The starting design is a nanobody against the damage-inducible protein DinB from a Chloroflexota bacterium.

Target sequence: MDKAALQDLFAYTGWAWDQIRARIPDETTLRTAAPGSGWPALRNCLAHIVLAYDRWVPAIVDLKSRPMPGLAPDDFQTWLQVDAHRRRTRDPLQSHLEAWSDDELRKPHEVDVDGEQIQYSRGELVTHLLLHERGHHGDVTTLFWQLGFDPETVLEYRFHLGRQPRG

Starting nanobody: QVQLVESGGGLVQPGGRLRLSCAASGFTSPIALMQWYRQSPGTERELVAAILIRIDFTDYGDSVKGRFTISRDNAKTTVYLEMNSLKPEDTATYYCSANANSRIYWGRGTQVTVSS

Here is the predicted structure of the unmutated complex.
């Protein structure tokens, strides 16, 4: 993907996150248990999305991944915690995406992934991370359905483009 | 108008039992989730029990597992909380909630007091 496409996909994932956030008015919902998605609750799915940035942003920027962080029992219990983690990991990536050229995004690098050197471009790793997030929207919609919230049809990319009314 | 009305609270001795009811009325969409929460003065609300209506999945707070049972009567849109082996620590206002229409609705609560 070129720089403009990556920046749009990054913006889409940010917009989709805001849609998920807006549909959950009560913080107790983050912790409500619901089967069927493979996650115990929304907290766990949202944490996995955010913590994947802790793993992959260092690979994108510094060419060395970090292990996926564990979810501490007291973490991701409130929207304040969730929002703070989201900003901490997304803002640096946004700044780098604004600064990198198409050539820098396409340039191959030897990237240390869990001790193995694997050839990736920065653009490929950004694509991986953003598609990983988008893939977990399916888990979020399963959880929403179980919890009595609107299904995720409003998370479609075309709604980010403003092509149909939301809701 | 949507209402959740709790009943069945009261004073009981330690080791006793109570049965709470939450009657839901005025809902125009199916209820997906009903829950019992409790709150003592100076504390945050804590989950007691939950039932996902569509699939009959139940879950309980750690402090009540094995002692409390949530159940439902779909014909009346009522959920129950059967409370056994009550302890002084179970003293609280018990609240019912329901998720429907992408909203969470709350009842006014019923008092449970466990004392000798």
């Amino acid at each position: 993907m070129d720089k403009a496409a990556l920046q749009d996909l990054f913006a889409y994932t940010g917009w989709a996150w805001d849609q998920i956030r807006a549909r959950i008015p009560d913080e107790t919902t983050l912790r409500t248990a619901a089967p069927g998605s493979g996650w115990p609750a929304l907290r766990n799915c949202l944490a996995h999305i955010v913590l994947a940035y802790d793993r992959w942003v260092p690979a994108i920027v510094d060419l060395k991944s970090r292990p996926m962080p564990g979810l501490a029992p007291d973490d991701f219990q409130t929207w304040l915690q969730v929002d703070a983690h989201r900003r901490r990991t997304r803002d640096p990536l946004q700044s780098h995406l604004e600064a990198w050229s198409d050539d820098e995004l396409r340039k191959p690098h030897e990237v240390d992934v869990d001790g193995e050197q694997i050839q990736y471009s920065r653009g490929e790793l950004v694509t991986h991370l953003l598609l990983h997030e988008r893939g977990h929207h399916g888990d979020v919609t399963t959880l929403f359905w179980q919890l009595g919230f609107d299904p995720e049809t409003v998370l479609e990319y075309r709604f980010h483009l403003g092509r149909q009314p939301r809701g | 108008q949507v209402q959740l009305v709790e009943s069945g609270g009261g004073l009981v001795q330690p080791g006793g039992r109570l049965r709470l009811s939450c009657a839901a009325s005025g809902f125009t969409s199916p209820i997906a989730l009903m829950q019992w929460y409790r709150q003592s003065p100076g504390t945050e609300r804590e989950l007691v029990a939950a039932i996902l209506i569509r699939i009959d999945f139940t879950d309980y707070g750690d402090s009540v597992k094995g002692r409390f049972t949530i159940s439902r009567d779909n014909a009346k849109t009522t959920v129950y909380l059967e409370m056994n082996s009550l302890k002084p620590e179970d003293t609280a206002t018990y609240y019912c909630s329901a998720n429907a229409n992408s909203r969470i609705y709350w009842g006014r609560g019923t008092q449970v007091t466990v004392s000798s």

Numbering runs sequentially along each chain, not by an antibody scheme. All structures here are models, and every statement about binding is a prediction drawn from them, not a measurement.

In the nanobody's CDR2, L52, I55, F57 and D59 lie against the target's A33–P35 loop, while R54 rests on target W145 and hydrogen-bonds to its backbone. In CDR3, N99 and S102 hydrogen-bond to the target backbone between L147 and D150, and I104 sits against target D26 and F149. Framework residue Y37 meets target T28.

Each mutant is built on the template, the best design so far, and compared with it. Substitutions are always in the nanobody.

## Mutant 1

Q: I55 rests on target P35, while D56 has no lasting target contact. What does I55V/D56P do?

A: Computed binding goes up, and this becomes the template. V55 still covers P35, and P56 stays off the target. Proline may stiffen CDR2 in a useful shape, but the two effects cannot be separated.

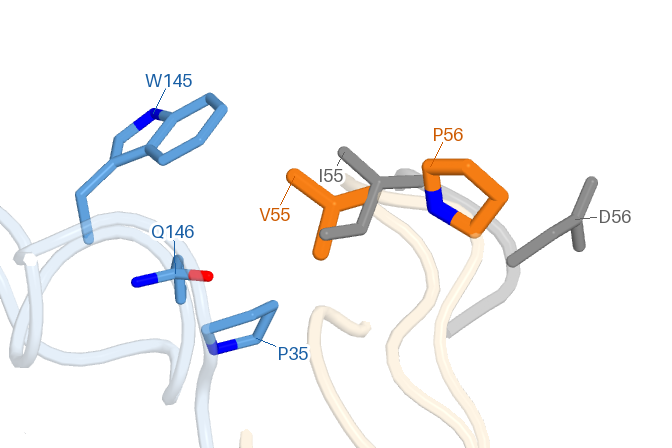
I55V/D56P near target P35, W145 and Q146, with old side chains gray, new ones orange and target residues blue. Each close-up shows one of several predicted models, with close polar atoms joined by dashes; the text counts only contacts that most of the models share.

## Mutant 2

Q: D59 lies against target A33, and I104 against target F149. How does D59N/I104L fare?

A: Computed binding goes down, so the template stays. N59 keeps the A33 contact, but L104 meets target D26 instead of F149. Trading an aromatic partner for a charged one probably suits a hydrocarbon side chain poorly, though losing the charge at 59 could also matter.

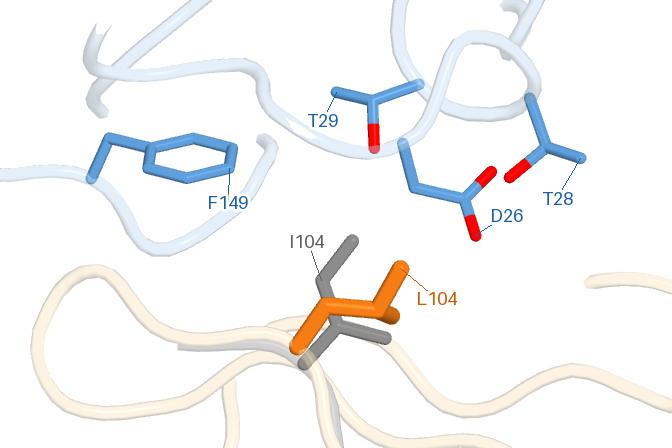
I104L with target D26, T28, T29 and F149.

## Mutant 3

Q: D59I/S102A alters the residue on target A33 and a serine that touches target F149 and hydrogen-bonds to the backbones of G148 and D150. What follows?

A: Computed binding drops sharply, and the model no longer places the nanobody reliably. Alanine could still make the backbone-to-backbone bond with G148, but it has no hydroxyl to offer, and isoleucine removes a charge. Either loss may be responsible.

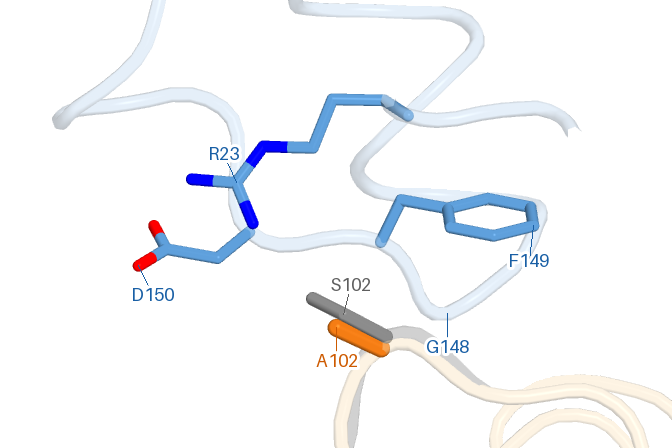
S102A laid onto the template's pose, with target G148, F149 and D150.

## Mutant 4

Q: L52 sits on target A34, and F57 spans target A33 and P35. What is the effect of L52Y/F57L?

A: The result is a large fall in computed binding, with no trustworthy docked arrangement. Tyrosine may be too big for the space beside A34, while leucine lacks the flat face that lets an aromatic ring lie on a proline.

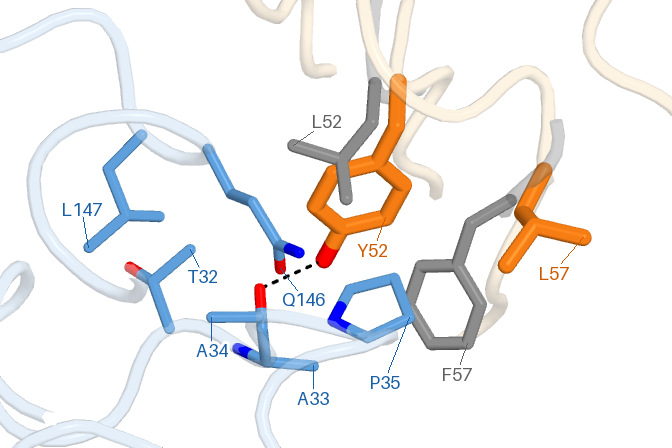
L52Y/F57L with target A33, A34 and P35.

## Mutant 5

Q: F57L/A100V pairs the same change over target A33 and P35 with one at an alanine that only grazes target G148. Which way does it go?

A: Computed binding goes far down, and the nanobody's position is uncertain. Both mutants containing F57L do badly, which suggests that the ring matters, although each has a second substitution that could explain its result.

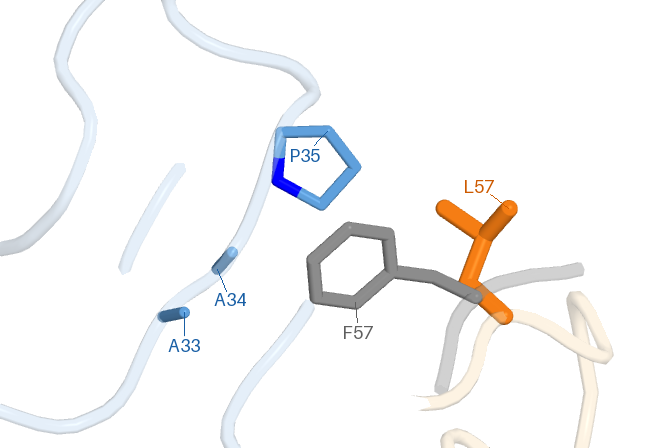
F57L laid onto the template's pose, with target A33, A34 and P35.

## Mutant 6

Q: V55 touches target P35, and I104 touches target F149. What comes of V55L/I104T?

A: Computed binding falls steeply, leaving no dependable model of the complex. Threonine offers F149 less hydrophobic surface, and leucine branches farther from the backbone than valine, which may fit P35 less well.

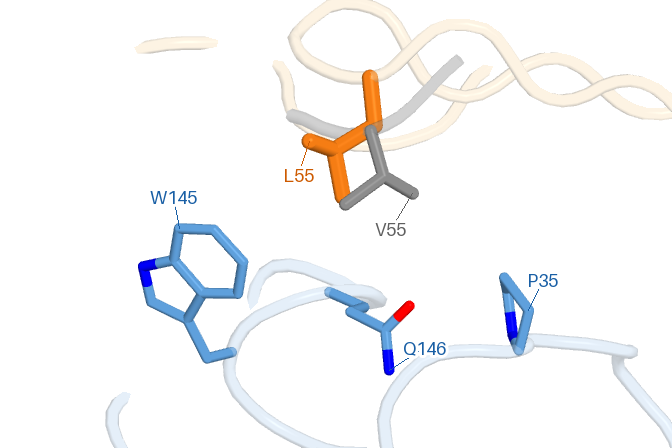
V55L laid onto the template's pose, with target P35, W145 and Q146.

## Mutant 7

Q: The nanobody's A32, in CDR1, lightly brushes the target from W145 to G148. What happens with A32F?

A: This substitution alone sends computed binding far down, and no clear binding mode remains. The alanine faces the end of a target helix, where there is probably no room for a ring. A light contact need not mean spare space.

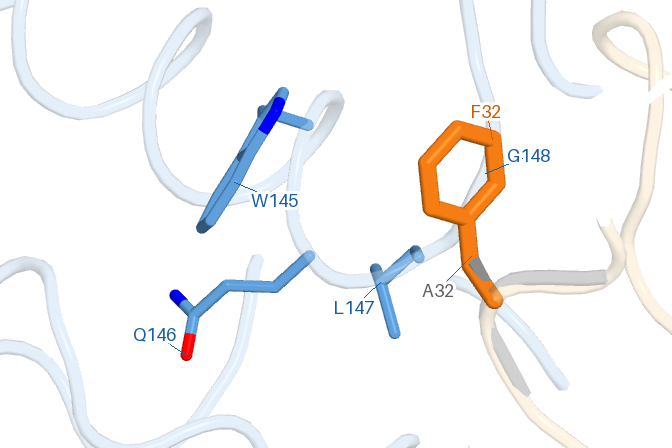
A32F laid onto the template's pose, with target W145, Q146, L147 and G148.

## Mutant 8

Q: N101 just reaches target G148, and R103 just reaches target F149. How does N101L/R103L compare?

A: Computed binding is much lower. L101 still skims G148, and L103 has no stable contact. Such small contact changes do not explain the drop; the polar originals may help shape the CDR3 turn around S102.

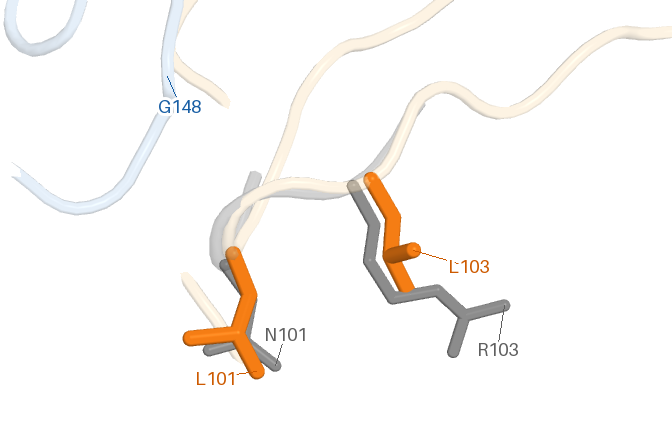
N101L/R103L with target G148.

## Mutant 9

Q: L52 and V55 rest on target A34 and P35, respectively. What does L52Y/V55A bring?

A: Down goes computed binding, by a wide margin, and the model cannot settle on a placement. Tyrosine may crowd the target loop, as suspected in mutant 4, while alanine may be too short to cover P35.

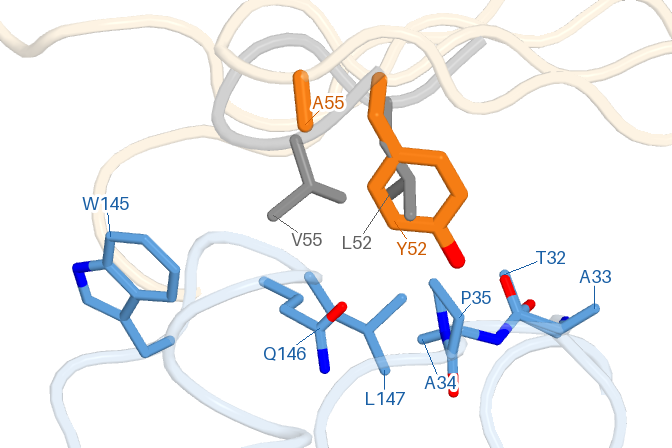
L52Y/V55A laid onto the template's pose, with target A34, P35 and W145.

## Mutant 10

Q: The nanobody's A32 skirts target W145–G148, and its D59 meets target A33. What about A32T/D59V?

A: Computed binding goes down heavily, with no credible docking. Even threonine could be too large at 32. Valine at 59 also replaces a carboxylate that may favor a water-exposed edge, so the cause remains open.

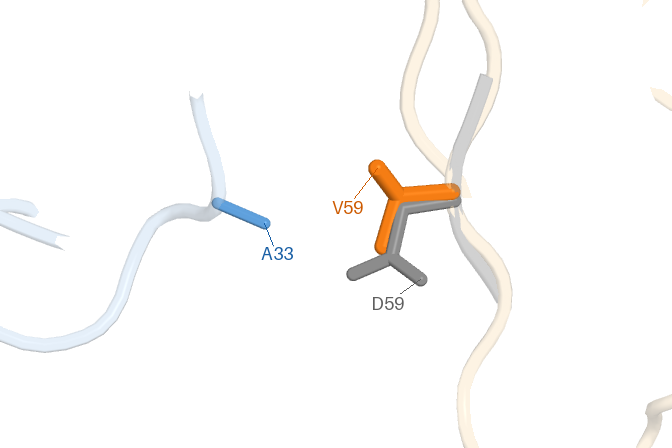
D59V laid onto the template's pose, with target A33.

## Mutant 11

Q: R54 lies on target W145 and hydrogen-bonds to its backbone, while R103 is at the fringe of target F149. What does R54F/R103F change?

A: It lowers computed binding greatly. F54 makes no lasting contact, F103 only grazes F149, and V55 loses its hold on target P35. Phenylalanine cannot donate arginine's hydrogen bond, so CDR2 plausibly loses an anchor, although R103F may contribute.

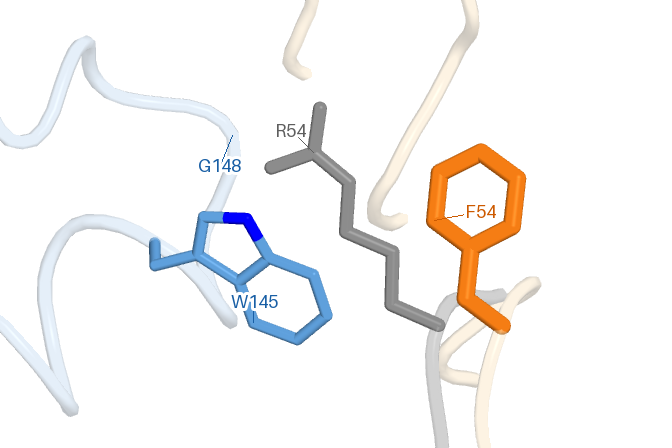
R54F with target W145 and G148.

## Mutant 12

Q: I53, in CDR2, makes no sustained contact with the target. What does I53F do?

A: Computed binding goes up, and I53F joins the template. F53 also stays off the target, so contacts do not account for the gain. The ring may pack within the nanobody and steady its neighbors L52 and R54.

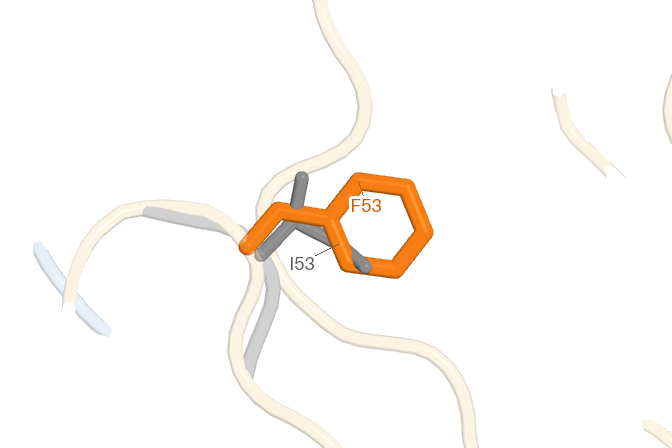
I53F, with no target residue close enough to be drawn.

## Mutant 13

Q: D59 touches target A33; S102 touches target F149 and shares a backbone hydrogen bond with G148. How does D59W/S102R turn out?

A: Computed binding plunges, and the nanobody has no well-defined placement. Both replacements are much larger. Arginine could push the two backbones apart, or tryptophan could crowd A33.

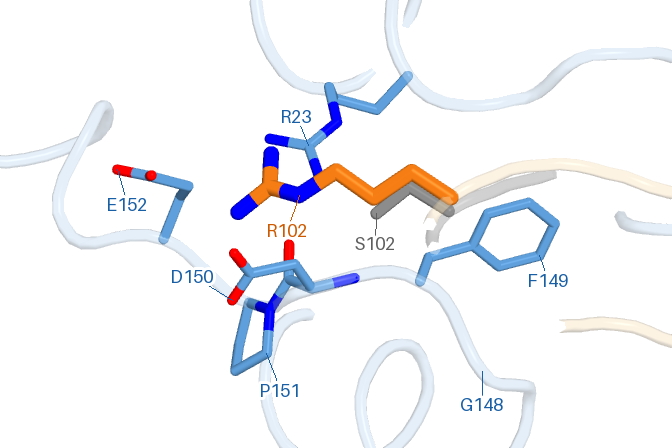
S102R laid onto the template's pose, with target R23, G148, F149 and D150.

## Mutant 14

Q: The nanobody's L33 lightly touches target T32 and L147, and L52 sits on target A34. What results from L33R/L52K?

A: There is a large decline in computed binding, and the modeled arrangement is unreliable. Two leucines become long, positively charged residues beside an uncharged patch. Burying either charge without a partner would probably be costly.

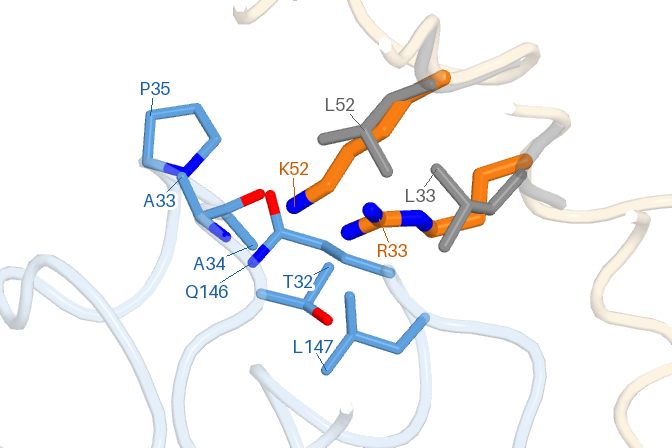
L33R/L52K laid onto the template's pose, with target T32, A34, P35 and L147.

## Mutant 15

Q: L33 borders target T32 and L147, while N99 hydrogen-bonds to the backbone of that same L147. What is the outcome of L33P/N99G?

A: Computed binding goes down a long way, without a convincing model of the complex. Glycine removes the side-chain amide that probably makes the bond, and proline may distort the end of CDR1. Either could suffice.

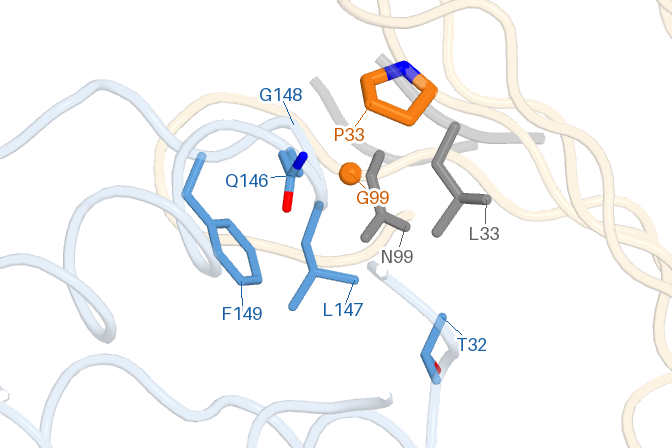
L33P/N99G with target T32, L147 and G148.

## Mutant 16

Q: The nanobody's S29 and P30 have no persistent target contact, and V55 rests on target P35. What does S29G/P30S/V55I give?

A: Computed binding rises, and all three substitutions enter the template. G29 and S30 remain off the target, while the restored I55 covers P35. A more flexible CDR1 or isoleucine's extra carbon could help. The return of isoleucine also cautions against crediting valine for the gain in mutant 1.

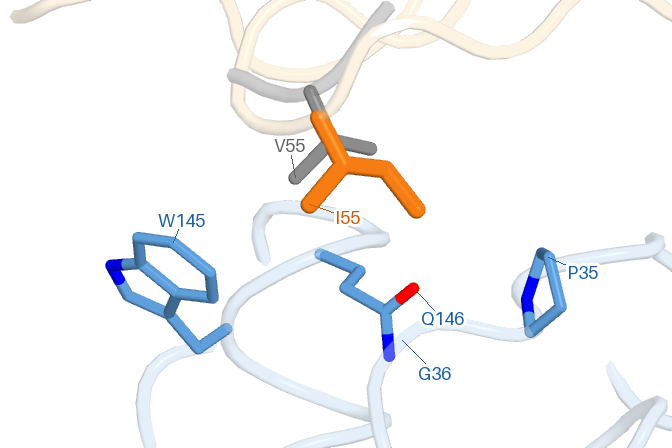
V55I with target P35, G36, W145 and Q146.

## Mutant 17

Q: I55 lies against target P35. What is the effect of I55H?

A: Computed binding goes down steeply, and the template is kept. H55 leaves P35 and meets target G36 and Q146 instead. Since nothing else is substituted, this suggests that a polar ring is a poor replacement for a branched hydrocarbon on the proline.

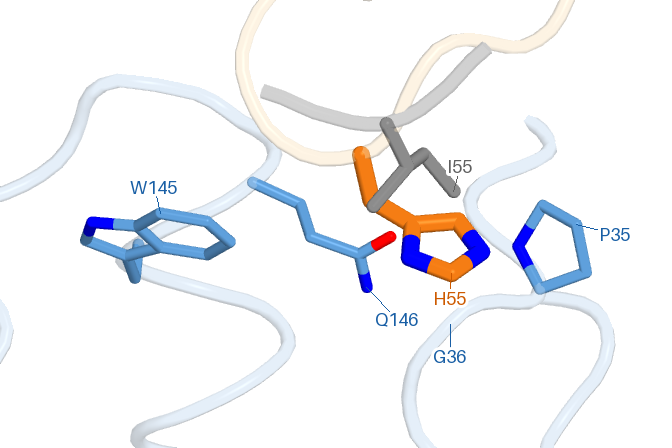
I55H with target P35, G36, W145 and Q146.

## What the target favors

The best design is mutant 16, with computed binding far above the start. It carries S29G/P30S/I53F/D56P, and position 55 is back to isoleucine.

Final nanobody: QVQLVESGGGLVQPGGRLRLSCAASGFTGSIALMQWYRQSPGTERELVAAILFRIPFTDYGDSVKGRFTISRDNAKTTVYLEMNSLKPEDTATYYCSANANSRIYWGRGTQVTVSS

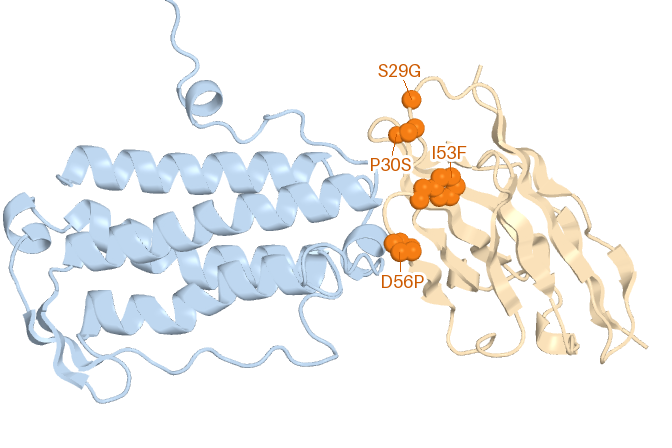
The whole final complex, with the target pale blue, the nanobody pale orange and side chains that differ from the start as orange spheres.

Its interface is modeled with confidence. None of the retained substitutions holds a steady target contact, so they probably act through loop shape.

On the target's A33–P35 loop, the predictions favor a close, mostly hydrophobic fit: leucine at nanobody position 52, isoleucine or valine at 55 and phenylalanine at 57, with aspartate at 59 alongside.

Along target W145–D150, they favor hydrogen bonds to the backbone. The nanobody's R54 bonds to W145 and, in the final model, also forms a salt bridge with D150. N99 bonds to L147, and the small S102 pairs its backbone with G148. Next to these, I104 provides hydrophobic contact with target F149 and P25.

The predictions argue against a bulky residue at nanobody position 32 and histidine at 55, each tested alone. Evidence from paired substitutions is less certain, but it discourages bulk or charge at 52, arginine or proline at 33, losing the ring at 57, and hydrophobic replacements at 54, 59 and 101–103. Overall, they favor keeping the contact residues and varying the loop positions around them that do not touch the target.